Researcher: The target is a HigA family addiction module antidote protein from Candidatus Brocadiales.

Target sequence: MTRQPTHPGEILKEDVFPALKLKPSKAAEALQISRQYMSDILNCHKPLTPFLCLKVGKLAGNGPELWMNMQSKYNLWEAQQNRENQKILAGVPTLKDLESTLKG

Starting nanobody: QVQLQESGGGLVQAGGSLRLSCAASAASVSFAMMGWYRQAPGKERAAAAAAFSNGGTYAADSVKGRFTISRDNAKNTVYLQMNSLKPEDTAVYYCAALDLSGRGYRYWGQGTQVTVSS

Modeller: Every structure and change in binding discussed here is a computed prediction, not a measurement.

Researcher: Numbering sequentially along each chain, what does G56N+R103G+G104P do to the nanobody?

Modeller: It is predicted to diminish binding sharply, with no reliable bound structure. In the starting design, G56 in CDR2 has no lasting contact, and R103 in CDR3 only grazes the target's P5 and K73. Binder G104, however, shares a backbone hydrogen bond with target T6. Proline lacks an amide hydrogen and restricts the backbone, so it could disrupt that pairing, though these edits cannot be judged separately.

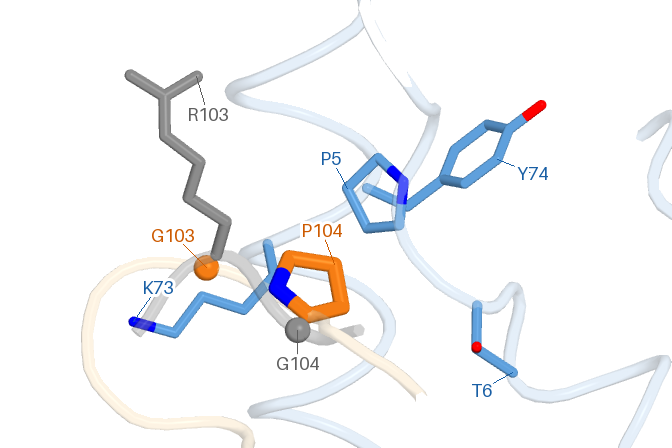
G104P and R103G overlaid on the earlier pose near target P5, T6 and K73, with old side chains gray, new ones orange and target residues blue. Only one of the repeated predictions is pictured each time, with dashes for its possible hydrogen bonds; the description keeps to bonds found in a majority of the models.

Researcher: What about F52V+L100K+R103W?

Modeller: This mutant is also predicted to diminish binding greatly, and its placement is uncertain. Binder F52 in CDR2 rests against target N62 and L66, while L100 in CDR3 lies against N69 and M70. Shrinking one hydrophobic side chain and charging the other may spoil the fit along that helix, but the added tryptophan could contribute too.

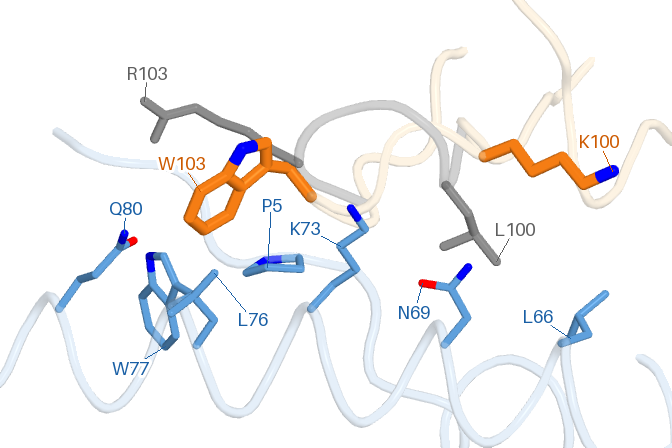
R103W and L100K placed on the earlier pose beside target P5, L66, N69 and K73.

Researcher: And Y107D, in CDR3?

Modeller: That is predicted to boost binding. The tyrosine has no persistent partner, whereas the aspartate forms a salt bridge with R3 near the target's N-terminus. Elsewhere, binder F52 trades target N62 for I11, and binder Y105 loses a hydrogen bond to the R3 backbone. The new charge pair probably accounts for the gain, and this mutant becomes the incumbent.

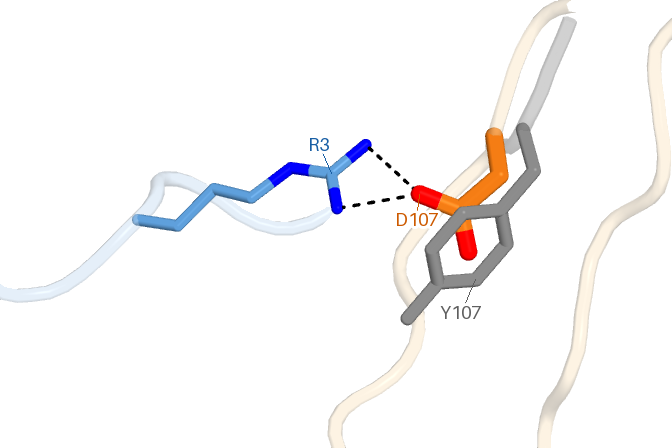
Y107D beside target R3.

Researcher: What happens if the same position then takes D107Q?

Modeller: Predicted binding is much diminished, and no dependable complex emerges. Neutral glutamine cannot keep the salt bridge to target R3. That may be only part of the reason, since the original tyrosine also lacks the bridge yet supports a bound structure. D107 stays.

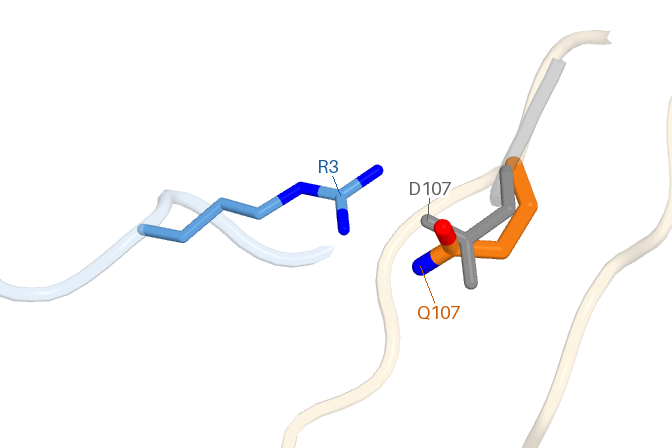
D107Q superimposed on the earlier pose near target R3.

Researcher: How does the neighbouring edit, R106A, fare?

Modeller: It is predicted to diminish binding severely, leaving the docking unresolved. Binder R106 forms salt bridges with E10, E14 and D15, an acidic patch on a target helix, and its backbone hydrogen-bonds to target R3. Alanine has neither the charge nor the reach for that patch, which likely explains the loss.

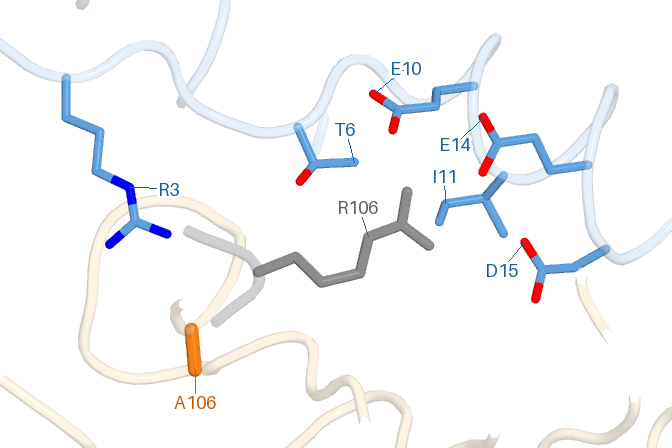
R106A on the earlier pose, with target R3, E10, E14 and D15.

Researcher: What does Y58L do in CDR2?

Modeller: The edit is predicted to boost binding. The tyrosine lies against target V16, A19, L20 and A60 and hydrogen-bonds to the A60 backbone. Leucine keeps V16 and A19, gives up the rest and adds D15. Binder F52 returns from target I11 to N62, and binder N54 loses a hydrogen bond to the N62 backbone. A compact aliphatic group may suit this helical surface better than a ring, even without the hydrogen bond. L58 joins D107 in the incumbent.

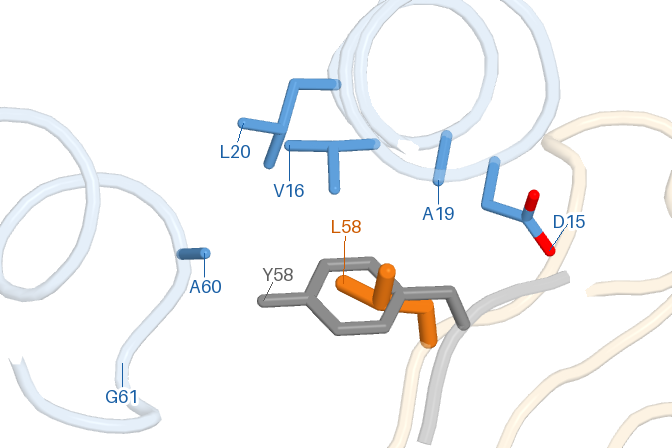
Y58L among target D15, V16, A19, L20 and A60.

Researcher: Back in CDR3, what about G104Q?

Modeller: It is predicted to diminish binding. Glutamine keeps the backbone pairing with target T6, touches P5, M70 and K73, and adds hydrogen bonds to T6 and the M70 backbone. Binder N54 also bonds to the target's N62 backbone again. But framework residues Y37 and R45 lose target E14, and binder L100 loses L66. I infer that a side chain here shifts the wider interface, at a cost the local gains do not repay.

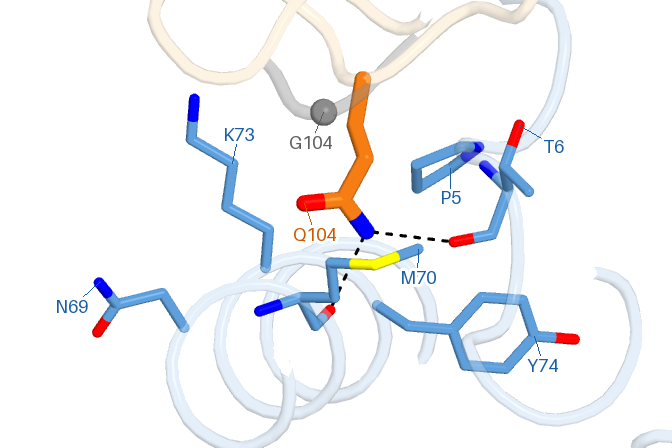
G104Q near target P5, T6, M70 and K73.

Researcher: And the combination N54D+R103G+Y105I?

Modeller: Together they are predicted to boost binding, so all are carried forward. In CDR2, N54 touches target N62 and hydrogen-bonds to the G61 backbone, while aspartate only skims them. Position 103 remains marginal as glycine. In CDR3, Y105 lies along target R3, Q4 and P5 and bonds to the R3 backbone, whereas isoleucine keeps only contact with R3. Binder Q1 now meets R3, and R106 settles against target T6 while losing its backbone bond to R3. Smaller side chains may let CDR3 seat better, but the contacts offer no clear explanation and no single edit can take the credit.

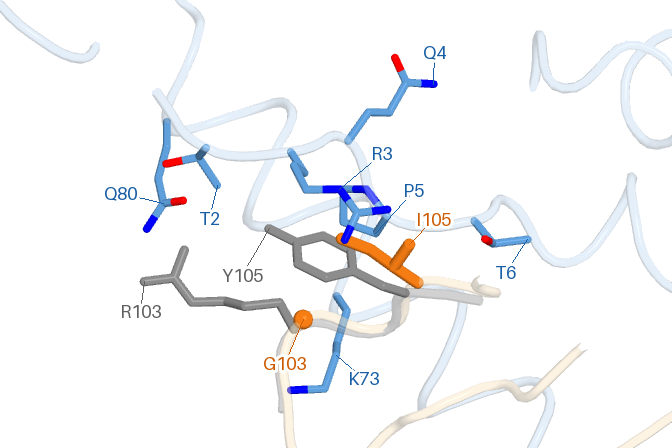
Y105I and R103G near target R3, Q4, P5, T6 and K73.

Researcher: What comes of F52S+L58K+R106A?

Modeller: Binding is predicted to diminish drastically, with no trustworthy arrangement of the pair. The mutant removes the ring resting on target N62 and L66, puts a charge where leucine meets V16 and A19, and strips the arginine from the acidic patch. R106A is damaging alone, so this says little about its companions.

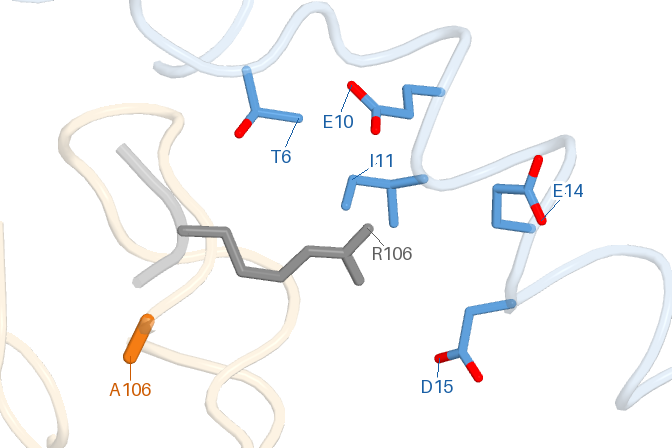
R106A with target T6, E10, I11, E14 and D15.

Researcher: What about R106L on its own?

Modeller: Leucine is predicted to diminish binding relative to the incumbent. It retains the contact and backbone hydrogen bond with target T6, but loses I11 and the salt bridges to E10, E14 and D15. Binder Y37 and R45 let go of E14 as well. Hydrophobic bulk apparently cannot replace the arginine's charge and reach.

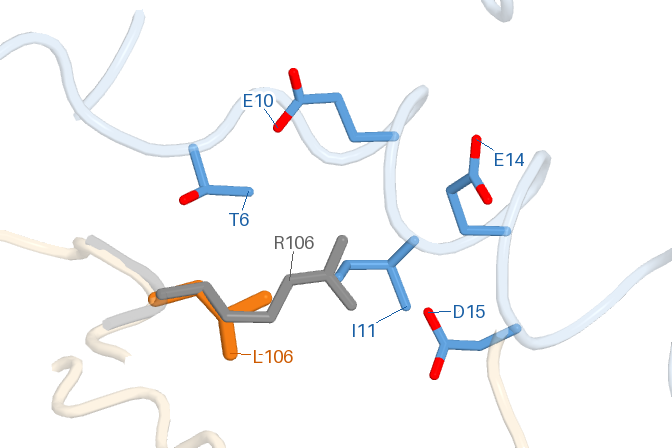
R106L beside target T6, E10, I11, E14 and D15.

Researcher: How does A50K in CDR2 turn out?

Modeller: It is predicted to diminish binding by a wide margin. Alanine only brushes target D15, while lysine presses against it and forms a salt bridge. Yet binder A32 loses target L66, and Y37 and R45 lose E14. The long side chain may wedge the surfaces apart, so even a complementary charge can be costly.

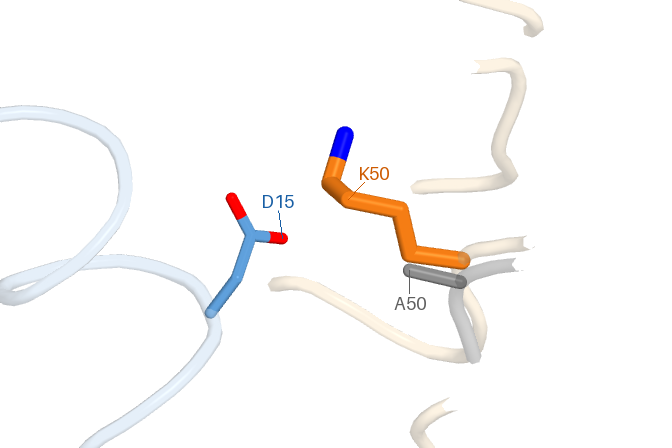
A50K next to target D15.

Researcher: And L100F in CDR3?

Modeller: Predicted binding is diminished. Like leucine, phenylalanine touches target L66, N69 and M70 and keeps the backbone hydrogen bond to K73. In CDR1, M33 gains target D15 while A32 loses L66. The ring may crowd this helix slightly, although such similar contacts leave the cause unclear.

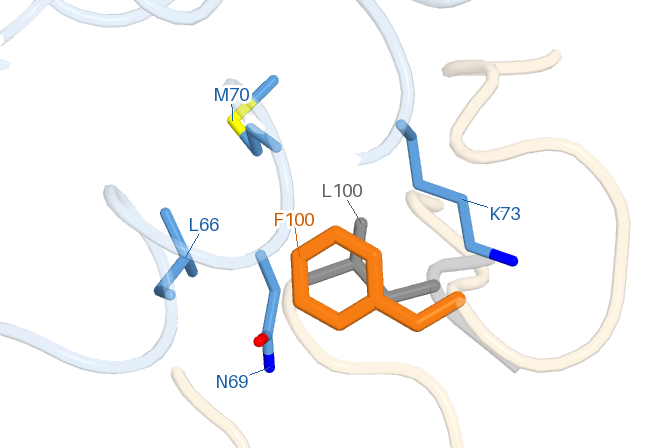
L100F against target L66, N69, M70 and K73.

Researcher: What does L58M+L100F+G104K give?

Modeller: The combination is predicted to diminish binding steeply, and the binder's position cannot be trusted. It replaces the leucines facing target V16 and M70 and puts a long, charged side chain on the glycine paired with T6. L100F and another substitution at 104 are each unfavorable alone, so crowding around CDR3 is plausible. The methionine's role is unknown.

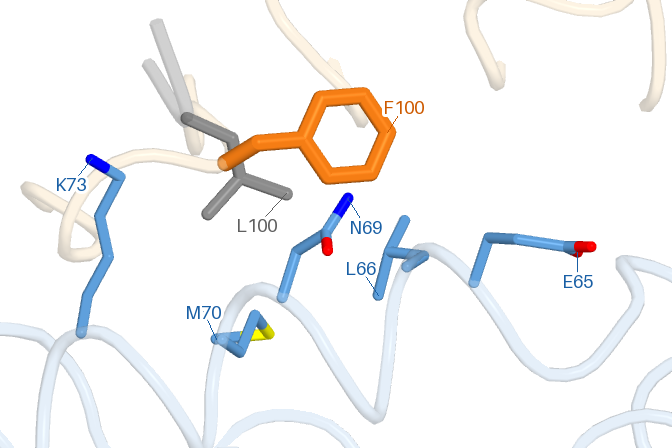
L100F overlaid on the earlier pose near target L66, N69, M70 and K73.

Researcher: What about F52T alone?

Modeller: That edit is predicted to diminish binding. Phenylalanine covers target N62 and L66, whereas threonine holds no lasting contact, and binder A32 also loses L66. A small polar side chain seems unable to span the gap, consistent with the combinations carrying valine or serine here.

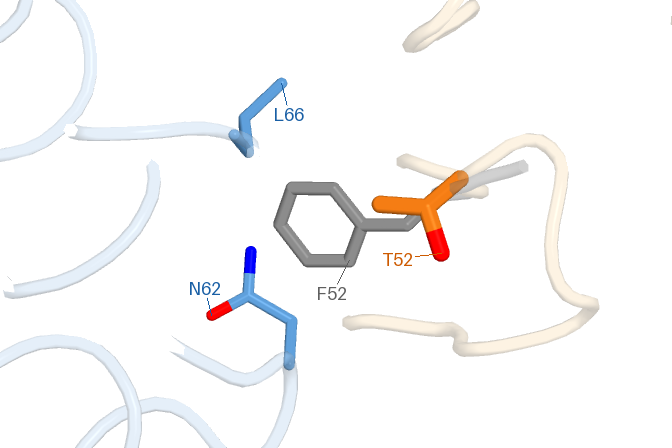
F52T near target N62 and L66.

Researcher: How about I105W?

Modeller: Tryptophan is predicted to diminish binding. Both side chains lie against target R3, so the extra bulk finds no new partner. Binder R106 regains its backbone bond to R3 but loses its close fit against T6, and binder Q1 loses R3. This partly reverses the changes that accompany the arrival of isoleucine, suggesting that a compact residue suits this spot.

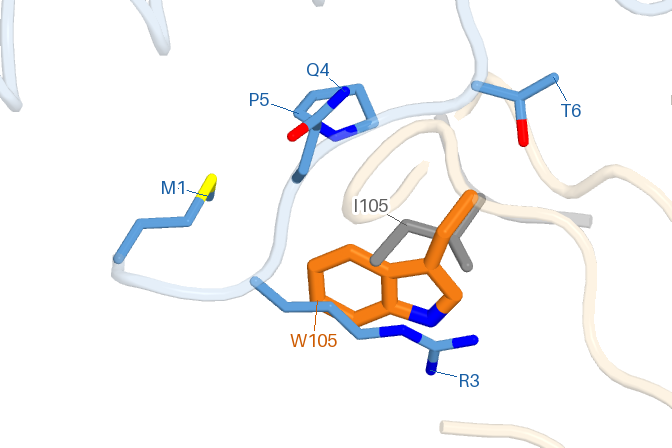
I105W beside target R3, Q4, P5 and T6.

Researcher: And S101T in CDR3?

Modeller: It is predicted to leave binding essentially unchanged. Serine only grazes target K73, and threonine has no regular partner, so the added methyl group probably has little to affect. The incumbent keeps serine.

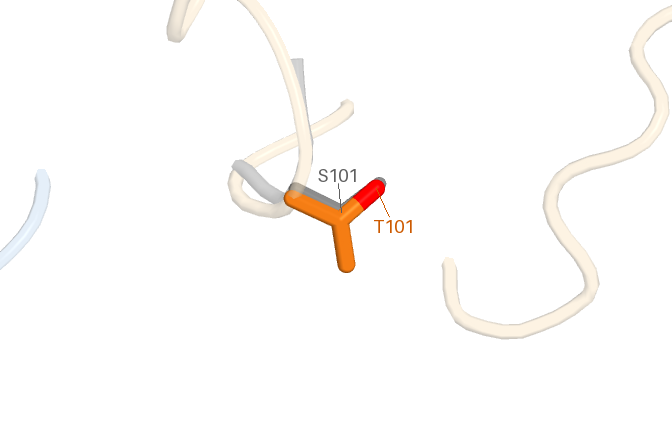
S101T, with no target residue close enough to be drawn.

Researcher: What does L58N+G103N+R106K do?

Modeller: It is predicted to diminish binding heavily, with no credible bound structure. Polar asparagine replaces the leucine against target V16 and A19, and another replaces the glycine near P5 and K73. Lysine keeps the charge at 106, but lacks arginine's broad guanidinium group for bridging E10, E14 and D15. Any of these could contribute.

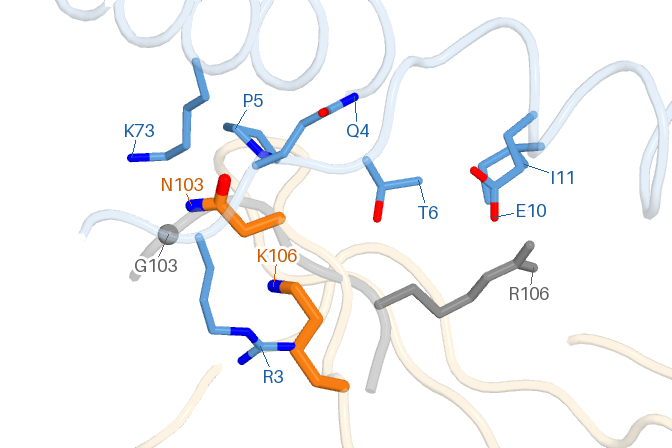
R106K and G103N placed on the earlier pose near target P5, T6, E10, I11 and K73.

Researcher: Which design comes out best overall?

Modeller: The incumbent carrying N54D+Y58L+R103G+Y105I+Y107D. Its modelled interface is confident, and the edits together are predicted to boost binding greatly over the start.

Final nanobody: QVQLQESGGGLVQAGGSLRLSCAASAASVSFAMMGWYRQAPGKERAAAAAAFSDGGTLAADSVKGRFTISRDNAKNTVYLQMNSLKPEDTAVYYCAALDLSGGGIRDWGQGTQVTVSS

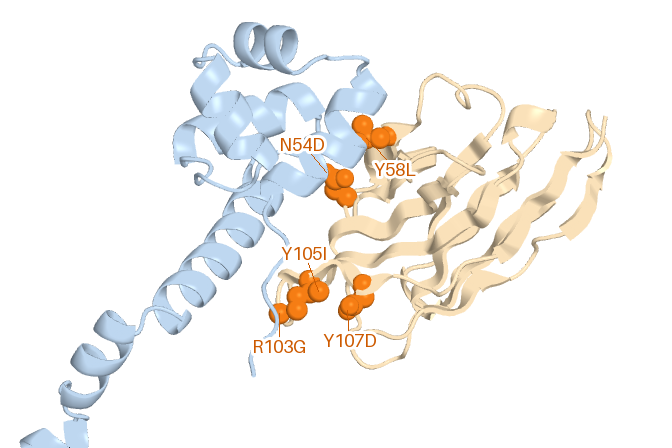
The whole final complex, with the target pale blue, the binder pale orange and side chains that differ from the start as orange spheres.

Researcher: What does this target want from a binder?

Modeller: The predictions favor arginine at binder position 106 against the target's acidic E10, E14 and D15, and aspartate at 107 opposite R3. The framework supports this, with Y37 and R45 at the acidic patch and D61 paired with target K21, though these positions are not varied here.

They also favor well-sized hydrophobic side chains on the binder: leucine at 58 against target V16 and A19, phenylalanine at 52 against N62 and L66, leucine at 100 against L66, N69 and M70, and isoleucine rather than tryptophan at 105 beside R3. Glycine is preferred at 104, where the backbone pairs with target T6, and alanine over lysine at 50.

Avoid removing the charges at 106 and 107, shrinking 52, or adding bulk at 50, 100, 104 and 105. In these predictions, a new salt bridge or hydrogen bond can still be a poor trade when the binder loses contact with target E14 and L66.